# Fitting a minibinder to the helices and loop of a restriction endonuclease subunit

The surface this binder covers is a stretch of helices and an adjoining loop on restriction endonuclease subunit S from Lactobacillaceae. Leucine, methionine, valine and phenylalanine make much of it oily, with polar and charged residues alongside.

The target sequence, possibly one domain of the protein: MPRSDWNLVSNSRFNFPENTIESIKIGNLILQLDKLITLQQRKLKQLERLKTAMLQQLLANQRFPKVRFNDFKDSWKDYRLGEVFDEFSVKSKRENEYKLLSSTTSGMESRSGRVSGHSNIGYKVIDNGDIVLSPQNLWLGNINLNNMGKGIVSPSYHTFKIVNANPIFVNFQLKTEKMLFEYKMVSVQGASVVRRNLDMDAFKKIVIKIPNEKEQIKIASLFSSISNIINNHQNKLTQLSTLKKYLLQKMFI

The starting minibinder, 84 residues long: MPERLPEVLREYNLAMFRSDVDQARREGDTRPAEEFVEELVELYGDHGYTEEEVIEYLTRNNPDVEIIPLGDGSYRVIVYPERQ

Here is the predicted structure of the unmutated complex.
């Protein structure tokens, strides 16, 4: 068998257009990105497992948590949510007075453009640290501490100041399995199988356990620290995934 | 350089480990503590700590405990009697 066919194939590969060389370089970059993406996903999984364990040990809703920071020995005390959530309504006075926000089961979000077509004069003004609650979706966990700065939300939300407790500490208690069960018990089926009507008086009677102020601050610091680390890894993962998508698109052009 | 973990997170990990040690003393089962050491070595390793640094940190803060690497990525935890 003559070697001319092998030599022609070999020469063709060396004489390939610069697109072929660029495709090999892009392929190598994609492999490097996949390794980094896998690393970030592993770190996120470890941190989410750790956060879940911390929630189970600290926030089991007992007089004495199973696991505590050293130096804290006092029993946690019962408070009704009505003693902690101070409902308020401060209405915006002009169109787009502050940025438009909404509360979802996954957190606070910005809204933009002409989503509803309605004027937002009379929307409720909120600050950082305020609680936003969707009465129709509370049973699904639509209750959030606002971490997006001053804004306005639809009048359909209930808005609260946290009093008599650290807002960050309270926020991490709001979506425990126990609390979600309590919200379901004070919500009745409304106009659809997904939306419910909240009994606000019953909501205000729900009991949470709260330690002294020093312990609240320490627990808030813990959850803020792990949440920040998780968010940083999530942001890195998004950036890497976006770059990978770009490189894949460039490879096919 | 690898990121270090915040002190408050490391401190609570000690409290969680302490809880597993205390349970092992009460119930005679060291496996929860041994499994948590594996998890901590992995977590801390991803943030720039060596296995030796993790073990030293855990045992310095828990003098009633000895941690022995078994060479296959697992650990033996020995719990000594705690003073009254």
């Amino acid at each position: 068998m003559p070697r001319s066919d092998w030599n022609l194939v070999s020469n063709s590969r060396f004489n390939f257009p610069e697109n072929t060389i660029e495709s090999i370089k892009i392929g190598n970059l994609i492999l490097q990105l996949d390794k980094l993406i896998t690393l970030q996903q592993r770190k996120l999984k470890q941190l989410e497992r750790l956060k879940t364990a911390m929630l189970q040990q600290l926030l089991a809703n007992q007089r004495f948590p199973k696991v505590r920071f050293n130096d804290f020995k006092d029993s946690w005390k019962d408070y009704r949510l009505g003693e902690v959530f101070d409902e308020f309504s401060v209405k915006s006075k002009r169109e787009n007075e502050y940025k438009l926000l909404s509360s979802t089961t996954s957190g606070m979000e910005s809204r933009s453009g002409r989503v509803s077509g309605h004027s937002n004069i009379g929307y409720k003004v909120i600050d950082n640290g305020d609680i936003v609650l969707s009465p129709q979706n509370l049973w699904l966990g639509n209750i959030n501490l606002n971490n997006m700065g001053k804004g306005i939300v639809s009048p359909s939300y209930h808005t609260f100041k946290i009093v008599n407790a650290n807002p960050i500490f309270v926020n991490f208690q709001l979506k425990t399995e126990k609390m979600l069960f309590e919200y379901k018990m004070v919500s009745v089926q409304g106009a659809s199988v997904v939306r419910r009507n909240l009994d606000m008086d019953a909501f205000k009677k729900i009991v949470i356990k709260i330690p002294n102020e020093k312990e609240q601050i320490k627990i808030a610091s813990l959850f803020s620290s792990i949440s920040n680390i998780i968010n940083n890894h999530q942001n890195k993962l998004t950036q890497l995934s976006t770059l990978k998508k770009y490189l894949l698109q460039k490879m096919f052009i | 350089m690898p990121e270090r973990l915040p002190e408050v997170l490391r401190e609570y990990n000690l409290a969680m480990f302490r809880s597993d040690v205390d349970q092992a003393r009460r119930e005679g089962d060291t496996r929860p503590a041994e499994e948590f050491v594996e998890e901590l070595v992995e977590l801390y390793g991803d943030h720039g700590y060596t296995e030796e640094e993790v073990i030293e940190y855990l045992t310095r803060n828990n003098p009633d405990v000895e941690i022995i690497p078994l060479g296959d990525g697992s650990y033996r935890v020995i719990v000594y009697p705690e003073r009254q």

Every structure and outcome here is an in silico prediction of binding, computed by a model and not measured. A script makes each design by editing the parent, the best design so far. Target residues are always labelled as such, and all others belong to the binder.

## The strand and helices around the interface

Problem: What does I to T at position 78, in the second strand, do?

Solution: It is predicted to weaken binding sharply. I78 has no stable contact with the target, yet the threonine version cannot be placed reliably. A smaller, polar side chain may undermine the binder's own fold.

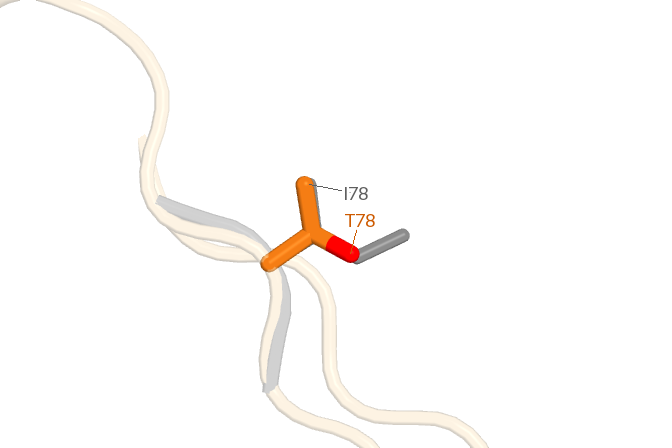
I to T at position 78, overlaid on the parent's pose, with the old side chain gray, the new one orange and no target residue (blue elsewhere) in range. Only one of the repeated predictions is pictured each time, with dashes for its possible hydrogen bonds; some don't hold up in repeat predictions, and the text doesn't count them.

Problem: How does the second helix take E to K at position 35 and E to F at position 39?

Solution: This design comes out ahead in the prediction and becomes the parent. Position 35 stays off the target, while F39, unlike the glutamate, rests against target Q46 and L50. Y12 also gains contact with target R68 and a hydrogen bond to the backbone of target V67. Covering a leucine with a ring plausibly helps, though neither edit is tested alone.

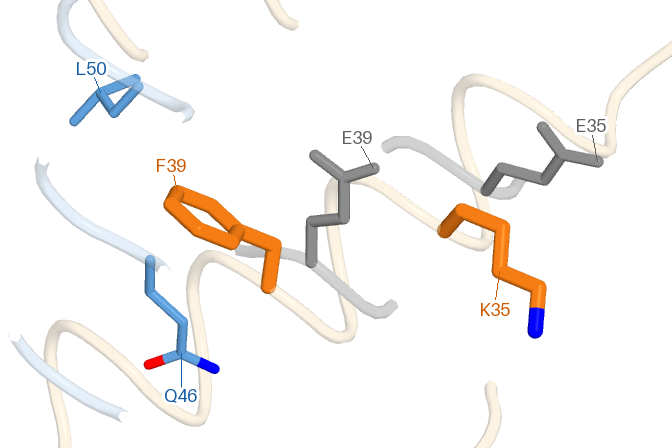
E to F at position 39 and E to K at position 35, with target Q46 and L50.

Problem: What about N to L at position 13, in the first helix?

Solution: It outperforms the parent in silico and is kept. Asparagine only grazes target L50 and M54, whereas leucine settles against target L50. Matching oil with oil seems to outweigh contacts lost at P6, L9 and E42.

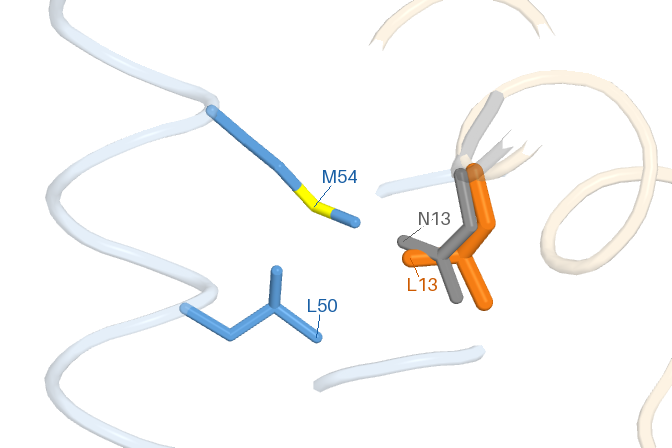
N to L at position 13, with target L50 and M54.

## Along the first helix

Problem: How does S to I at position 19 fare?

Solution: It comes out behind in the prediction. Serine skims target K66 and V67, and isoleucine presses on that valine. However, Y12 trades its hydrogen bond to the loop for one to target Q57 and leaves target R68, while M16 leaves target M54. The new contact may unsettle more useful ones.

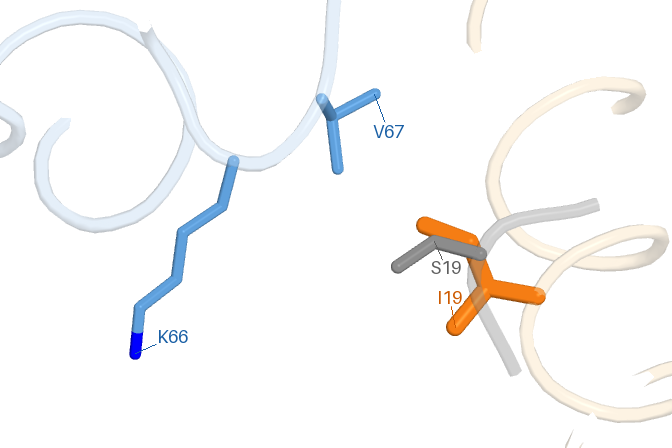
S to I at position 19, with target K66 and V67.

Problem: Does reversing a charge, E to R at position 27, matter?

Solution: Predicted binding is essentially unchanged, so the parent stays. Neither side chain engages the target consistently.

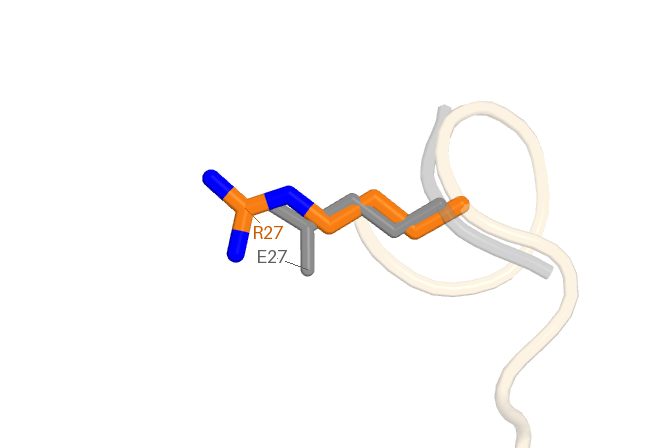
E to R at position 27, with no target residue nearby.

Problem: What follows from L to P at position 9, A to N at position 15 and F to Y at position 39?

Solution: The design underperforms heavily in silico, with no dependable binding arrangement. In the parent, L9 meets target L222, A15 brushes the loop and F39 covers target Q46 and L50. Proline disrupts helices, making it the natural suspect, but the three edits are not separated.

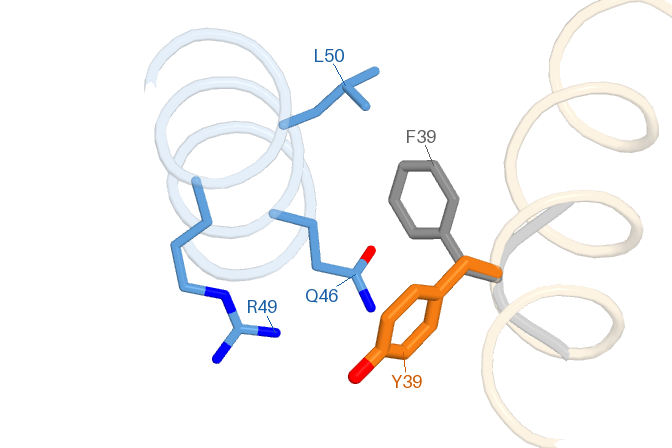
F to Y at position 39, overlaid on the parent's pose, with target Q46, R49 and L50.

Problem: What happens with L to F at position 9 and L to M at position 13?

Solution: The prediction is about level, and neither edit is kept. Position 9 exchanges target L222 for target L50, I226 and I229, while M13 holds on to target L50. Contacts appear at L5, V8 and E42, but M16 loses target M54. These oily replacements appear to rearrange the fit without improving it.

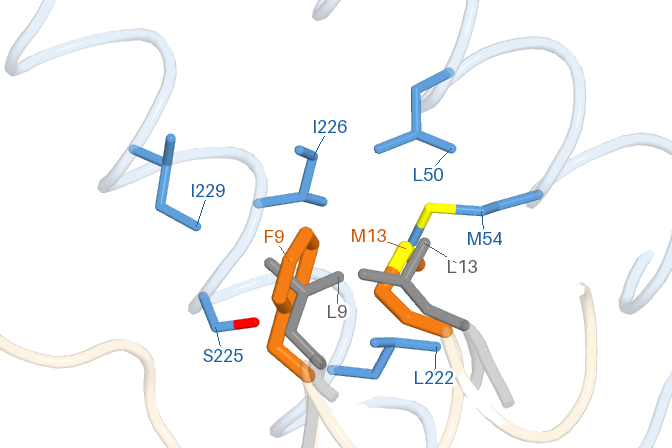
L to F at position 9 and L to M at position 13, with target residues including L50, L222, I226 and I229.

Problem: Where does S to W at position 19 leave the design?

Solution: It roughly ties in silico, so serine remains. Tryptophan turns a glancing approach to target K66 and V67 into real contact. As with isoleucine, touching more of the loop from here brings no predicted benefit.

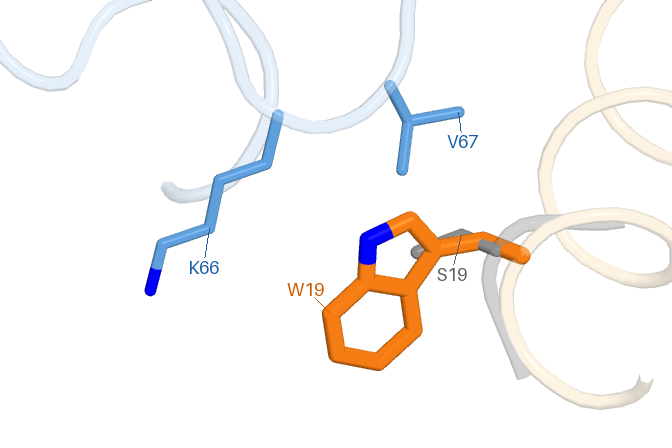
S to W at position 19, with target K66 and V67.

## The oily patch beside the loop

Problem: What is the effect of M to S at position 16?

Solution: It is predicted to weaken binding greatly. Methionine lies across target L50 and M54, while serine scarcely reaches target Q57 and V67. Y12 again loses target R68 and switches its hydrogen bond from the loop to target Q57. A short, polar side chain probably leaves the oily patch poorly covered.

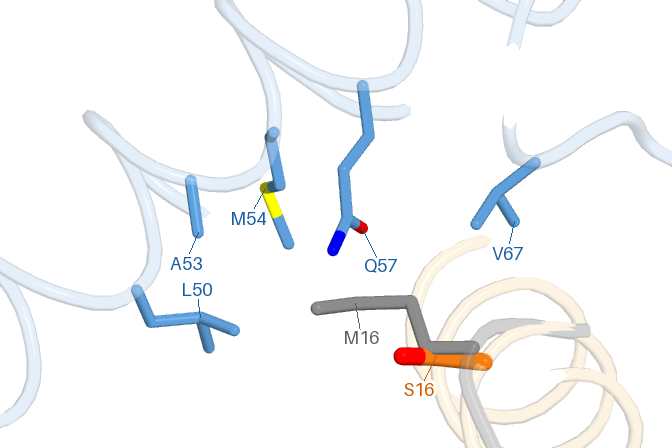
M to S at position 16, with target L50, A53, M54, Q57 and V67.

Problem: How do P to H at position 6, Y to I at position 12 and M to W at position 16 combine?

Solution: They come out far behind in the prediction, and the binder's placement becomes uncertain. In the parent, loop residue P6 touches target S225, M16 covers the oily patch, and Y12 nestles among target M54, L58, V67, R68, F69 and L222. Reshaping all three may be too disruptive, though none can be singled out.

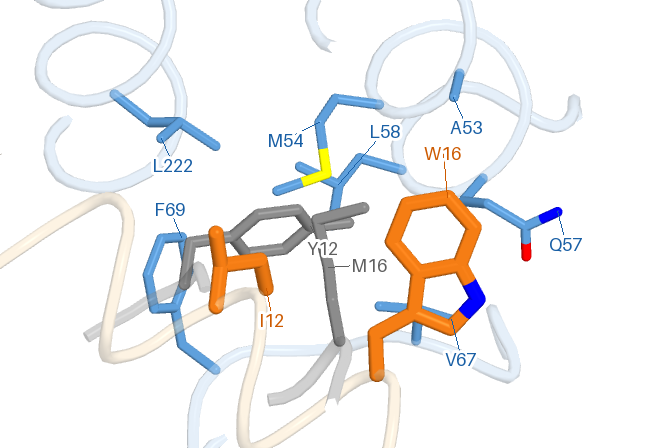
Y to I at position 12 and M to W at position 16, with target residues including M54, L58, V67 and F69.

Problem: What comes of V to F at position 8 with L to W at position 9?

Solution: The pair underperforms by a wide margin in silico, yielding no trustworthy complex. V8 fits against target F69, S221 and L222, and L9 shares that leucine. Two large rings may overcrowd the space, although phenylalanine at position 9 is tolerated in an earlier pairing.

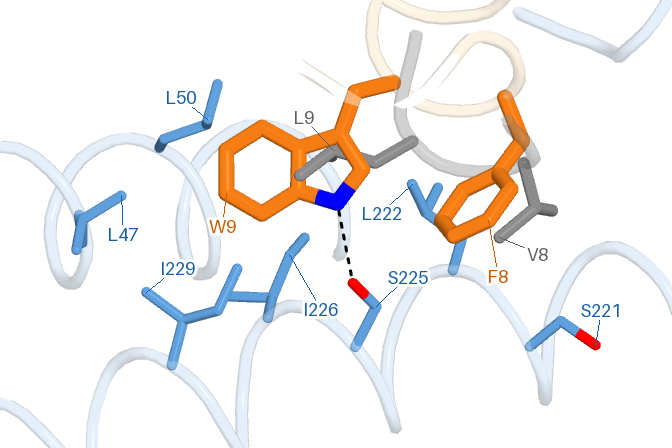
V to F at position 8 and L to W at position 9, with target residues including S221, L222 and I226.

Problem: And L to F at position 9 with Y to I at position 12?

Solution: This combination is predicted to weaken binding. F9 adds target L50 and M54, but I12 lacks tyrosine's hydrogen bond and its reach to target R68, F69 and L222. The binder shifts, drawing P6 and V8 off their target helix. Losing tyrosine is the likelier cause, given the earlier tie with F9, but it is not isolated.

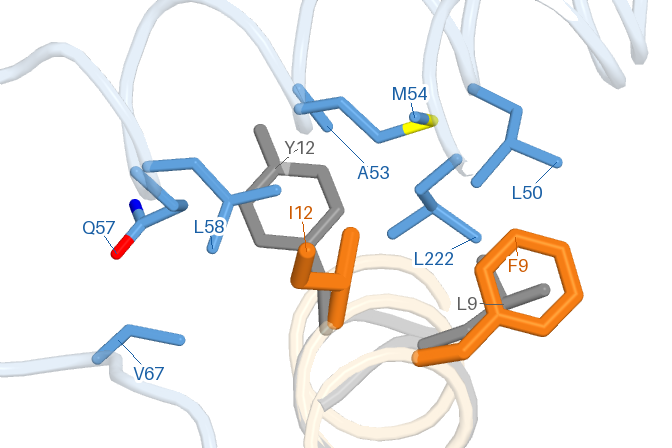
Y to I at position 12 and L to F at position 9, with the parent overlaid on the new pose near target L50, M54, V67 and L222.

## The scaffold and the polar rim

Problem: What do D to L at position 20, Y to L at position 57 and I to T at position 68 do together?

Solution: They are predicted to strengthen binding, and all three carry forward. They sit in the first helix, third helix and first strand respectively, with no lasting target contact before or after. The contacts do not explain this gain.

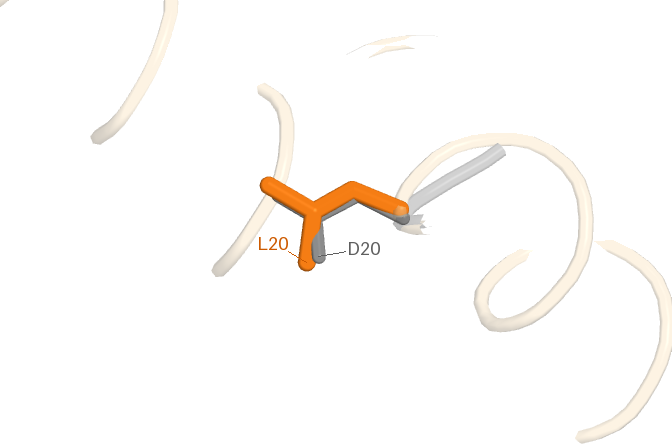
D to L at position 20, with no target residue close enough to show.

Problem: How does the first helix respond to E to Y at position 11 and M to W at position 16?

Solution: The design underperforms in silico. E11 touches target F69 and forms a salt bridge, a pairing of opposite charges, with target K218. Tyrosine does neither. W16 keeps target L50 and hydrogen-bonds to target Q57, among other new contacts, but gives up target M54. L13 also leaves target L50, and D46 loses its salt bridge to target K43. Lost charge pairs and altered packing could both contribute.

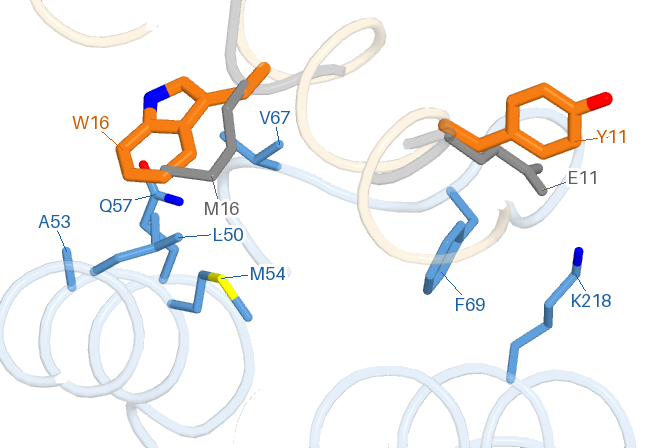
E to Y at position 11 and M to W at position 16, with target residues including M54, Q57, F69 and K218.

## Where both helices meet the target

Problem: What results from F to Y at position 39 and V to L at position 79?

Solution: The design comes out ahead in the prediction and is the new parent. Y39 keeps the ring's contacts with target Q46 and L50, position 79 in the second strand stays off the target, and L13 gains target M54. Either edit could be responsible. The result also suggests that Y39 alone does not account for the proline design's large drop.

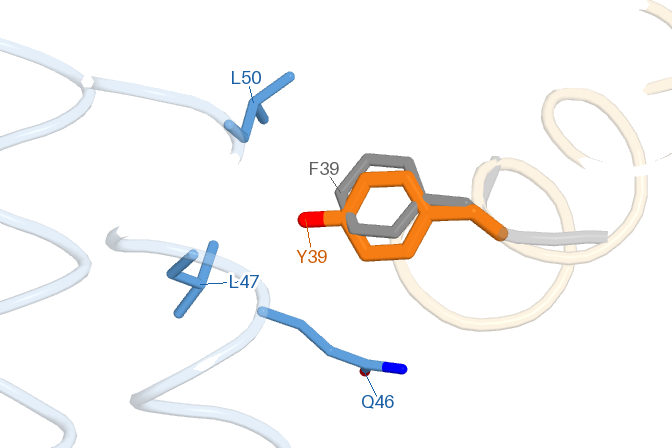
F to Y at position 39, with target Q46, L47 and L50.

Problem: How does L to I at position 43, in the second helix, compare?

Solution: It is predicted to weaken binding. Both side chains only brush target L47 and L50, and Y39 and E42 even gain hydrogen bonds, so the contacts offer no clear reason. Isoleucine branches nearer the backbone and may suit the helix less well.

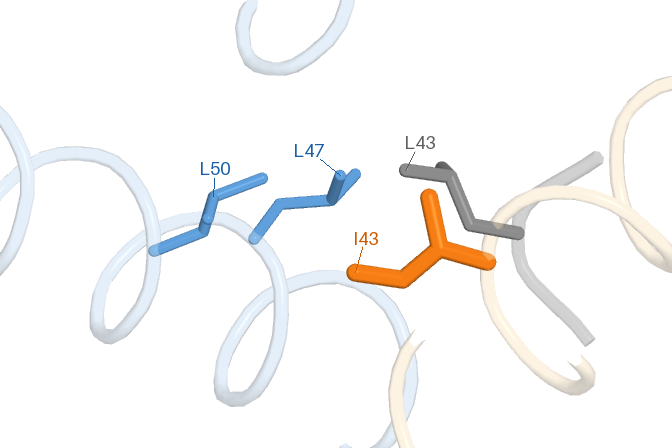
L to I at position 43, with target L47 and L50.

Problem: What about E to D at position 11 together with M to D at position 16?

Solution: This design falls far behind in the prediction and cannot be positioned with confidence. D11 has less reach than glutamate toward target K218, and D16 puts a charge where methionine covers target L50 and M54. Burying that charge is probably costly, in line with the serine result, though both edits may matter.

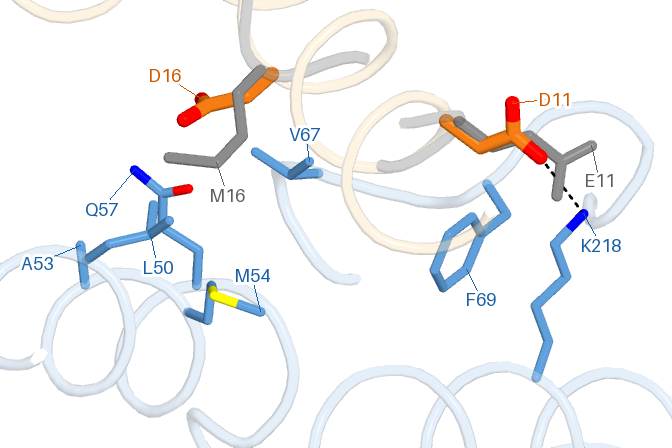
E to D at position 11 and M to D at position 16, with target residues including L50, M54, F69 and K218.

Problem: How does the second helix handle F to W at position 36 and Y to F at position 39?

Solution: The design underperforms severely in silico. Position 36 goes from skimming target L50 to resting on it, and F39 retains target Q46 and L50, but M16 loses both target L50 and M54. Since earlier parents carry F39, a reasonable guess is that tryptophan crowds out the methionine.

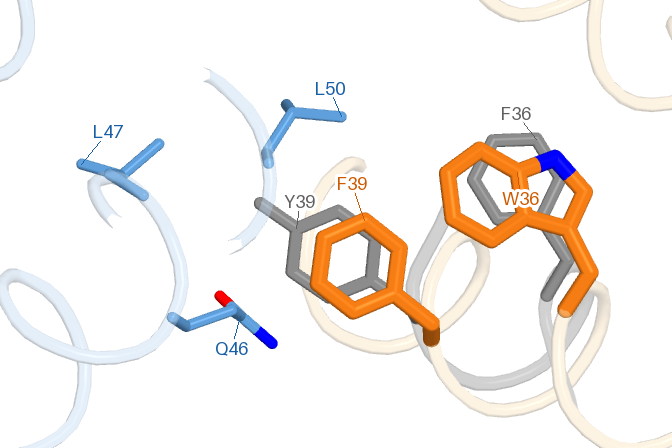
F to W at position 36 and Y to F at position 39, with target Q46, L47 and L50.

## The interface as a whole

The best design is the one that introduces Y39 and L79 together, and it comes out far ahead of the start in the prediction. It also inherits L13, L20, K35, L57 and T68.

Its sequence: MPERLPEVLREYLLAMFRSLVDQARREGDTRPAEKFVEYLVELYGDHGYTEEEVIELLTRNNPDVEITPLGDGSYRVILYPERQ

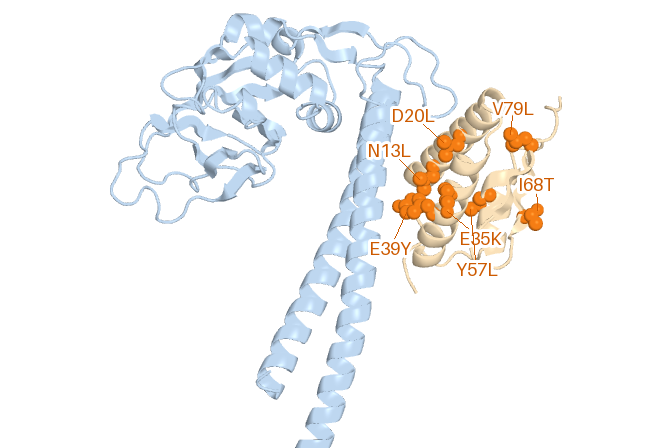
The final complex, with the target pale blue, the binder pale orange and side chains that differ from the start as orange spheres.

The predictions favor a first helix with a closely fitted, oily face. V8 and L9 cover target L222, while leucine at position 13 and methionine at position 16 cover target L50 and M54. Single edits support those last two choices over asparagine and serine. Position 12 appears to want tyrosine, which spans the target's helices and loop and hydrogen-bonds to target Q57 and the backbone of target V67.

On the second helix, the favored designs carry an aromatic ring at position 39, against target Q46 and L50, and keep leucine at position 43. Acidic side chains line the rim, where E11, E42 and D46 pair with target K218, R42 and K43 respectively.

The predictions argue against a small polar residue at position 16, isoleucine at 19 or 43, and threonine at 78. Combined edits also cast doubt on proline in the first helix, paired large rings at 8 and 9, replacing E11, and tryptophan at 16 or 36. Above all, they favor keeping Y12 against the loop and M16 on the oily patch over adding contacts at their expense.